# Mutating a minibinder against a DUF6998 domain-containing protein

The site on this target, a DUF6998 domain-containing protein from unclassified Chloroflexota, posed a mixed chemical problem. Hydrophobic side chains lay among charged and polar groups, so a binder had to cover greasy surface while replacing the hydrogen bonds that its polar neighbours would otherwise make with water.

Target sequence: MPGFDFSHQTDNELLATYSELMEELRQRQVIRTNNNPVADYAEKVAIESLNLSAVGKEQKGFDAVDRKGRKYQIKGRRLTRHNSSRQLGVIRNLDERLFDYLIAVIFDEAFGVKEIWQIPQAFVTRYATLSQHQNGHIFFADPNTLTTGKGVTRIL

Starting minibinder, 93 residues: MKKERFKAIIVKDDGEPFKLGEEISDNHIYEELEPFEVEFDEDDEDFPYDKIQKKALEALKKKGIDLSFSDLIIKESKYNEDKKIFEILFRIL

Every structure and outcome here reflects how a prediction model saw the interface, and none was measured in a laboratory.

In the starting design, binder strand 4 formed backbone hydrogen bonds with target Leu130 and Gln132. The binder's first helix and the preceding loop met a patch that included target Arg77, Gln87, His133 and Phe140.

## 1. Ile73→Gln and Glu76→Tyr

With Ile73→Gln and Glu76→Tyr, both in strand 4, the binder scored above the starting design. Binder Gln73 lay against target Tyr127, as isoleucine had, and added a hydrogen bond to its backbone. Binder Tyr76 kept glutamate's contact with target Leu130 but lacked its hydrogen bond to Gln132. Elsewhere, binder Gly15, Phe18 and Asp46 gained contacts, while Lys75 lost a hydrogen bond. The new amide or the ring beside leucine may have helped, but neither was tested alone. Both mutations were carried forward.

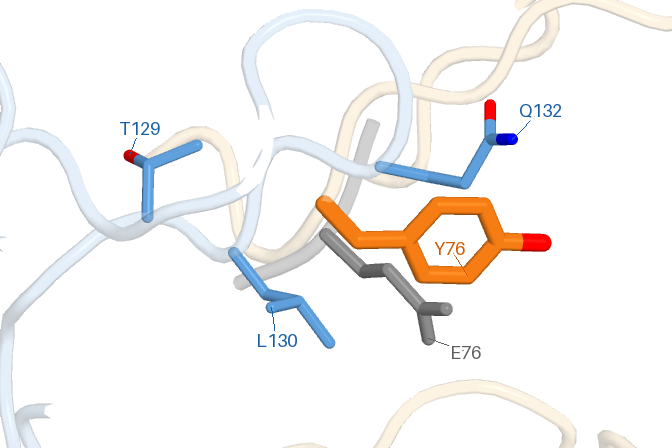
Binder Glu76→Tyr is shown with the old side chain in gray, the new one in orange, and target Thr129, Leu130 and Gln132 in blue. Each close-up shows one of several predicted models, with close polar atoms joined by dashes; the text counts only contacts that most of the models share.

## 2. Pro17→Tyr and Arg91→Trp

Pro17→Tyr in a loop and Arg91→Trp in strand 5 scored below the best design so far. Tryptophan rested against target Arg126, removing a close pairing of positive charges. However, tyrosine lost proline's contact with target Thr125, and nearby binder Gly15 and Phe18 lost theirs with target Arg126 and Leu130. Disturbing the loop may have outweighed any relief from repulsion.

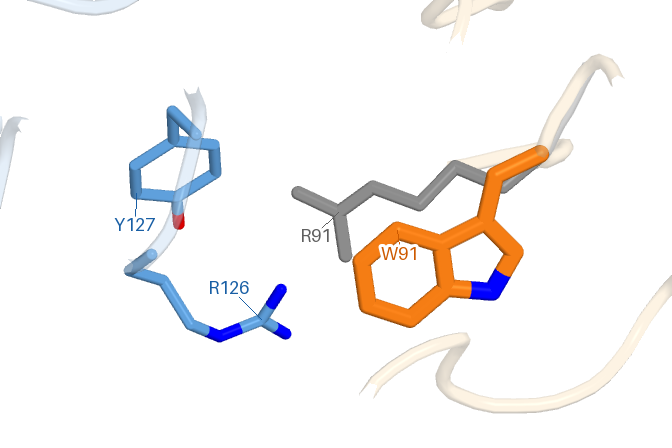
Binder Arg91→Trp is shown beside target Arg126 and Tyr127.

## 3. Leu20→Phe and Tyr49→Arg

Combining Leu20→Phe in a loop with Tyr49→Arg in helix 1 gave a design that scored far below design 1. Binder Tyr49 had nestled among target Gln87, Gln134, Ile138 and Phe140, hydrogen-bonding to Ser131 and Gln134. Arginine kept only the Phe140 contact and formed a salt bridge with target Asp142. Binder Phe20 pressed against target Leu130, which leucine had only grazed. These gains apparently could not replace a ring suited to both hydrophobic and polar partners.

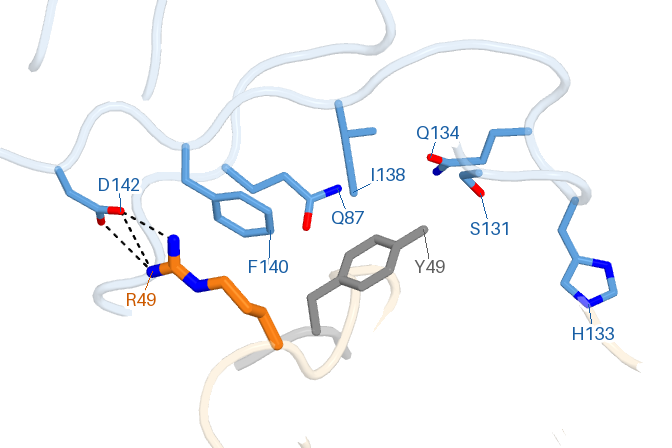
Binder Tyr49→Arg appears among target residues including Gln87, Ser131, Gln134, Ile138, Phe140 and Asp142.

## 4. Phe47→His and Tyr49→His

The design carrying Phe47→His and Tyr49→His scored far below the best design so far. Binder Phe47, in the loop before helix 1, had leaned on target His133, while Tyr49 covered the patch around target Phe140. The mutant could not be placed reliably, so its contacts were unknown. Histidine's smaller, more polar ring may have filled these sites poorly.

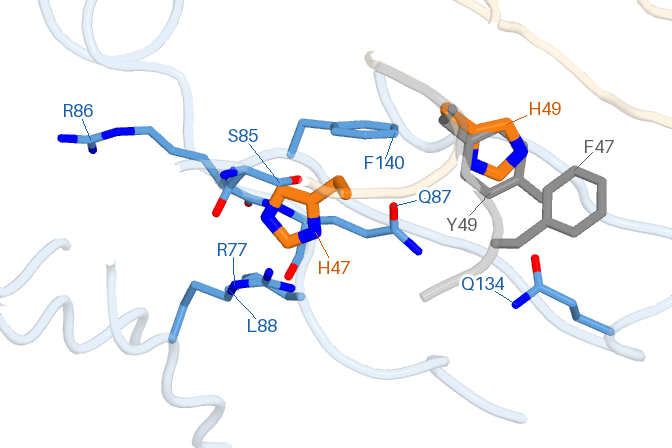
Binder Phe47→His and Tyr49→His are laid onto the earlier design's pose, near target Arg77, Gln87, Gln134 and Phe140.

## 5. Phe47→Ser and Ile74→Thr

Together, Phe47→Ser and Ile74→Thr scored far below design 1. Binder Ile74, in strand 4, had touched target Thr129 and hydrogen-bonded to it through the backbone. No dependable arrangement of the complex emerged. Both mutations removed hydrophobic surface, including the ring against target His133, and either could have been responsible.

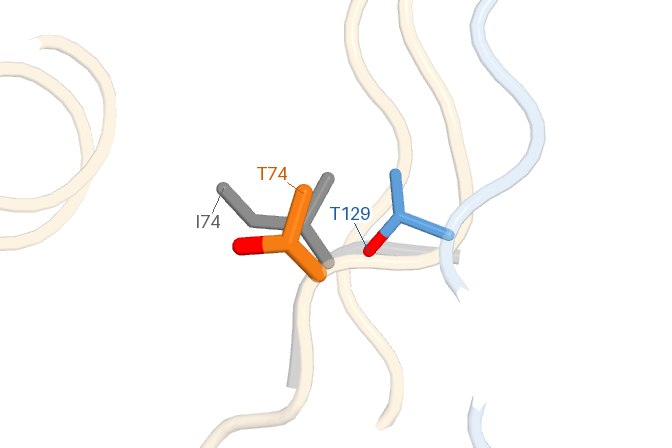
Binder Ile74→Thr is overlaid on the earlier design's pose beside target Thr129.

## 6. Lys19→Ile

On its own, the loop mutation Lys19→Ile scored below the best design so far. Lysine had only brushed target Leu130, and isoleucine made no lasting contact. Binder Leu20 replaced Phe18 against that leucine, and binder Lys75 regained a hydrogen bond to the backbone of target Arg126. The branched side chain may have shifted the loop unfavourably.

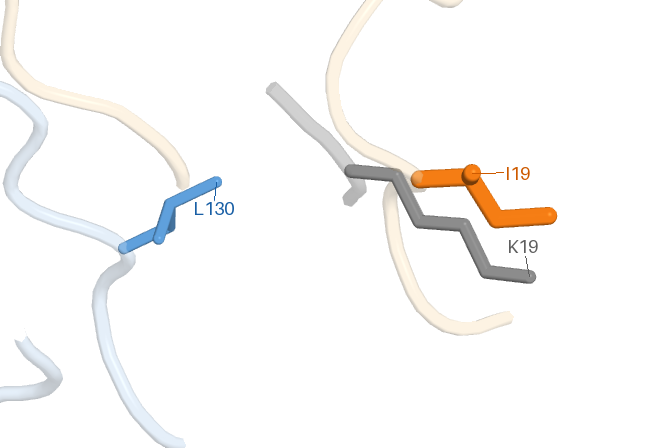
Binder Lys19→Ile is shown near target Leu130.

## 7. Gln73→Val and Ser77→Val

After Gln73→Val and Ser77→Val in strand 4, the binder scored far below design 1. Binder Val73 lost the hydrogen bond to target Tyr127 and scarcely reached that residue. Binder Val77 preserved the backbone pairing with target Leu130 and Gln132, but merely touched His133, to which serine had hydrogen-bonded. The loss of polar side chains probably mattered, despite new hydrogen bonds from binder Lys75.

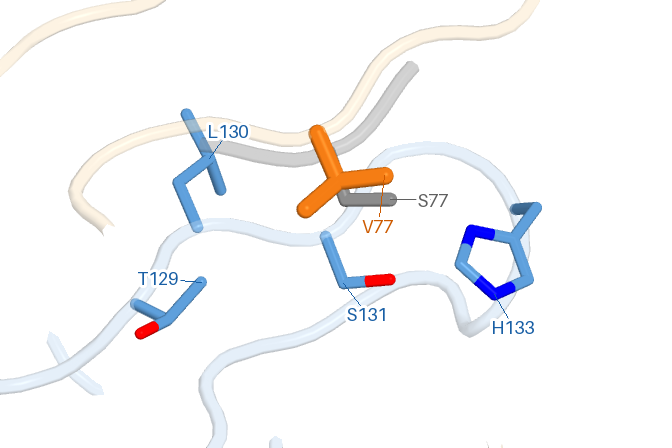
Binder Ser77→Val is drawn with target Thr129, Leu130, Ser131 and His133.

## 8. Asp44→Leu and Phe47→Met

The loop mutations Asp44→Leu and Phe47→Met scored far below the best design so far. Binder Asp44 had made only glancing contact with target Thr33, whereas binder Phe47 had rested on target His133. The mutant's placement was uncertain. Flexible methionine may have substituted poorly for a flat ring, although losing the aspartate could also have altered the loop.

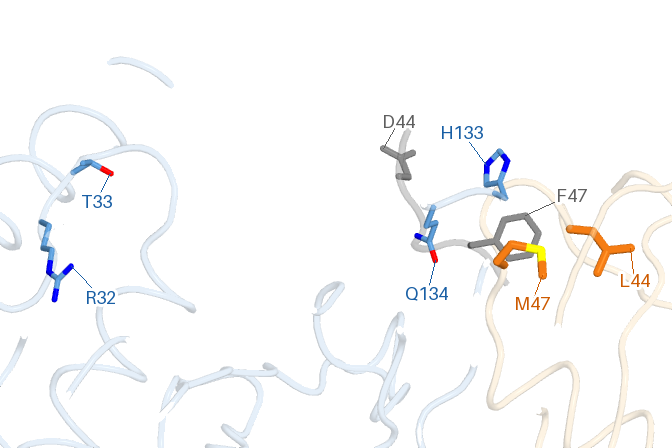
Binder Asp44→Leu and Phe47→Met appear with target Arg32, Thr33, His133 and Gln134.

## 9. Glu37→Asp and Ile88→Met

Glu37→Asp in strand 3, paired with Ile88→Met in strand 5, scored above design 1. One shortened an acidic side chain, and the other made a hydrophobic one more flexible. Neither position engaged the target consistently before or after, so the contacts did not explain the gain. Both mutations were kept.

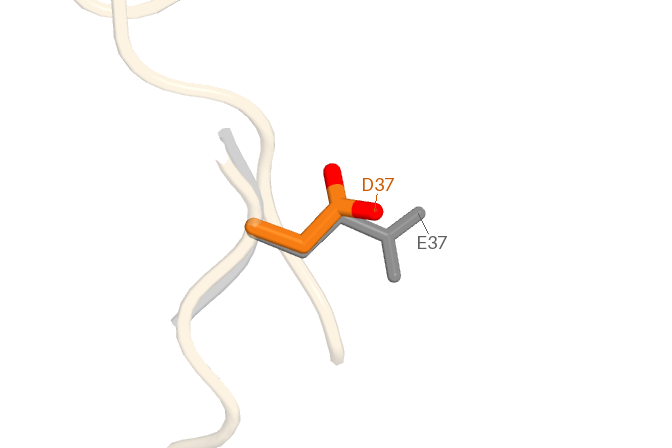
Binder Glu37→Asp is shown with no target residue close enough to draw.

## 10. Asp46→Ile and Phe86→Leu

With Asp46→Ile in the loop and Phe86→Leu in strand 5, the binder scored far below design 9, the best design so far. Binder Asp46 had formed a salt bridge with target Arg77 and a hydrogen bond with Asn83, while binder Phe86 had lain against target His133. The prediction gave no trustworthy placement. Losing the charge, the aromatic ring or both plausibly accounted for the drop.

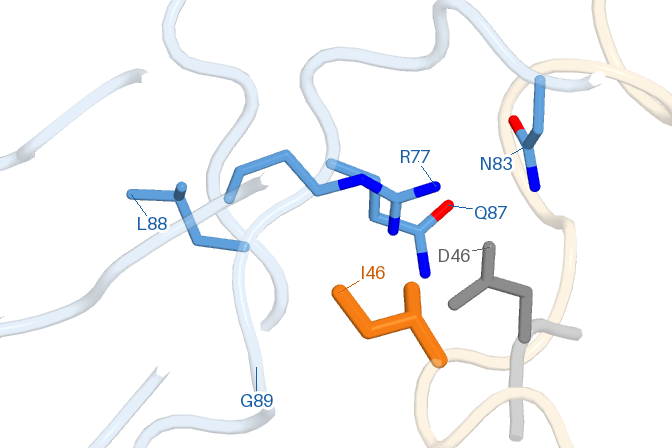
Binder Asp46→Ile is shown near target Arg77, Asn83 and Gln87.

## 11. Asp46→Asn and Phe47→Met

Asp46→Asn and Phe47→Met produced a design that scored far below design 9. Neutral binder Asn46 hydrogen-bonded to target Gln134 instead of engaging Arg77 and Asn83. Binder Met47 still touched target His133 and made a backbone hydrogen bond to Gln87, but binder Ser70 lost its hydrogen bonds to target Asp142 and Asn144. The missing salt bridge was a plausible cause, though inseparable from the missing ring.

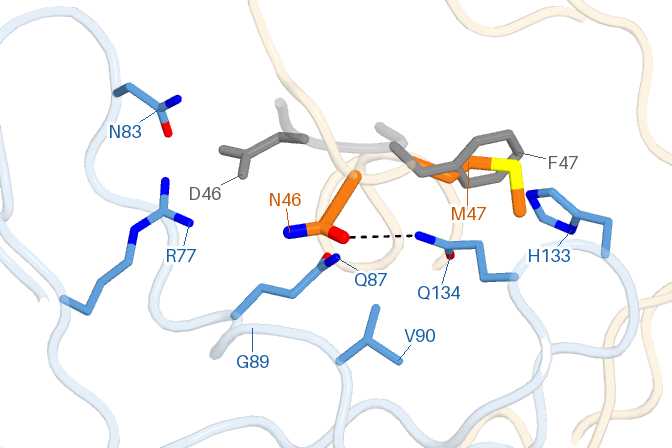
Binder Asp46→Asn and Phe47→Met are drawn with target Arg77, Asn83, Gln87, His133 and Gln134.

## 12. Lys75→Val and Phe86→Gln

The pair Lys75→Val and Phe86→Gln scored far below the best design so far. Binder Lys75, in strand 4, had paired with target Leu130 through backbone atoms, which valine also has. The complex could not be modelled with confidence, but replacing the ring beside target His133 with a polar amide seemed the likelier cause.

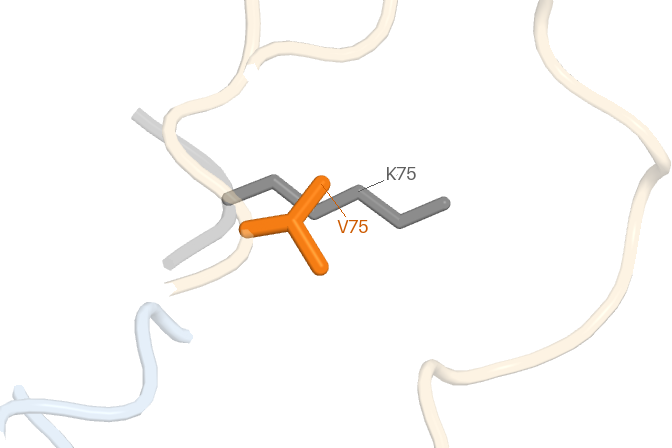
Binder Lys75→Val appears without any target residue near enough to draw.

## 13. Pro17→Trp and Phe86→Gln

When Pro17→Trp accompanied Phe86→Gln, the design scored far below design 9. The original binder residues had contacted target Thr125 and His133, respectively, and the mutant had no reliable position on the target. Every design lacking binder Phe86 had fared this way, suggesting that its ring mattered, although bulky tryptophan could also have disrupted the loop.

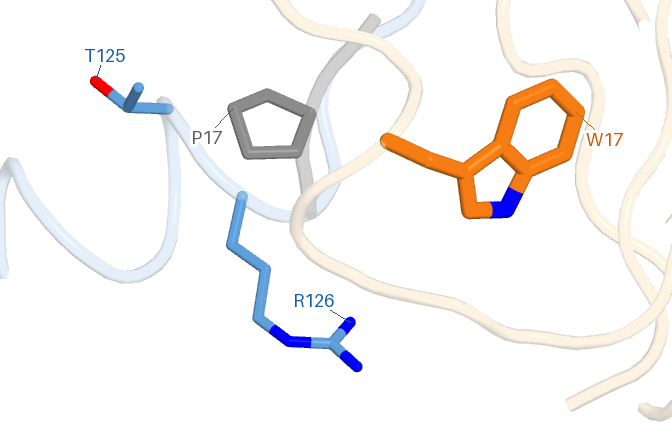
Binder Pro17→Trp is superimposed on the earlier design's pose beside target Thr125 and Arg126.

## 14. Gln53→Lys

The single mutation Gln53→Lys in helix 1 scored above the best design so far and was carried forward. It added a positive charge, but neither side chain made persistent contact with the target, leaving the improvement unexplained by the interface.

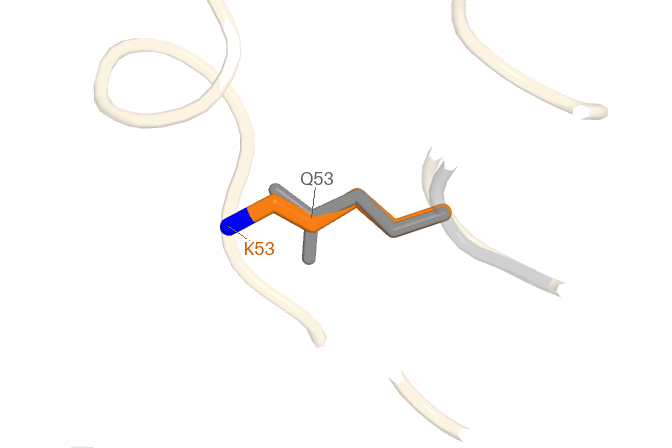
Binder Gln53→Lys is shown with no target residue within drawing range.

## 15. Tyr76→Ser and Ser77→Asn

Carrying Tyr76→Ser and Ser77→Asn in strand 4, the binder scored below design 14. In that earlier design, binder Tyr76 had touched target Leu130 and Gln132 and hydrogen-bonded to the latter; serine retained only the leucine contact. Binder Asn77 kept the backbone pairing but hydrogen-bonded to target Ser131 rather than His133. Binder Tyr49, Asp50 and Gln73 also lost contacts, suggesting a looser fit overall.

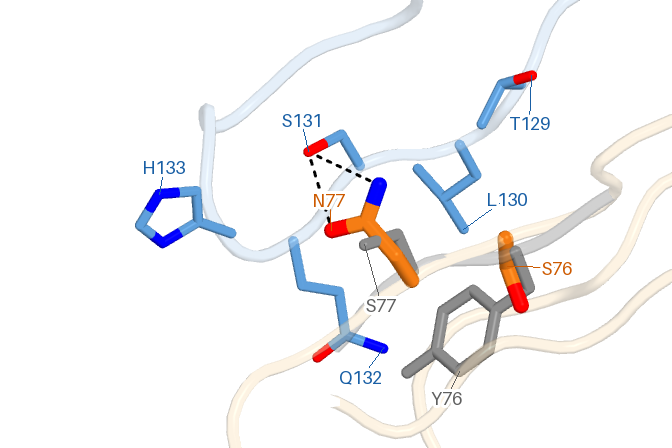
Binder Tyr76→Ser and Ser77→Asn are shown along target Thr129, Leu130, Ser131, Gln132 and His133.

## The best design and what the target favoured

Design 14 was the best overall, combining Glu37→Asp, Gln53→Lys, Ile73→Gln, Glu76→Tyr and Ile88→Met. It scored far above the starting design, and its interface was predicted with confidence.

Final sequence: MKKERFKAIIVKDDGEPFKLGEEISDNHIYEELEPFDVEFDEDDEDFPYDKIKKKALEALKKKGIDLSFSDLQIKYSKYNEDKKIFEMLFRIL

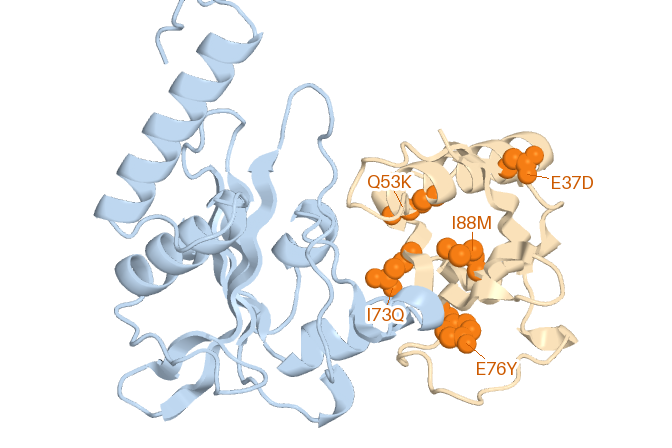
The final complex is shown with the target in pale blue, the binder in pale orange, and side chains that differ from the start as orange spheres.

The predictions favoured a binder strand paired with the backbone of target Leu130 and Gln132. Its preferred side chains were an amide at position 73 for target Tyr127, tyrosine at 76 for target Leu130 and Gln132, and a small hydroxyl at 77 for target His133. They also favoured binder Phe47 and Phe86 against that histidine, binder Tyr49 on the mixed patch around target Ile138 and Phe140, and acidic binder Asp46 opposite target Arg77. These preferences were inferred from paired mutations, so individual contributions remained uncertain.

Changes to avoid, by the same predictions, were replacing those aromatic rings, neutralizing binder Asp46, stripping hydrogen-bonding groups from the strand and disturbing the binder loop around Pro17 to Lys19. A new salt bridge or hydrophobic contact did not compensate in designs that gave up these features.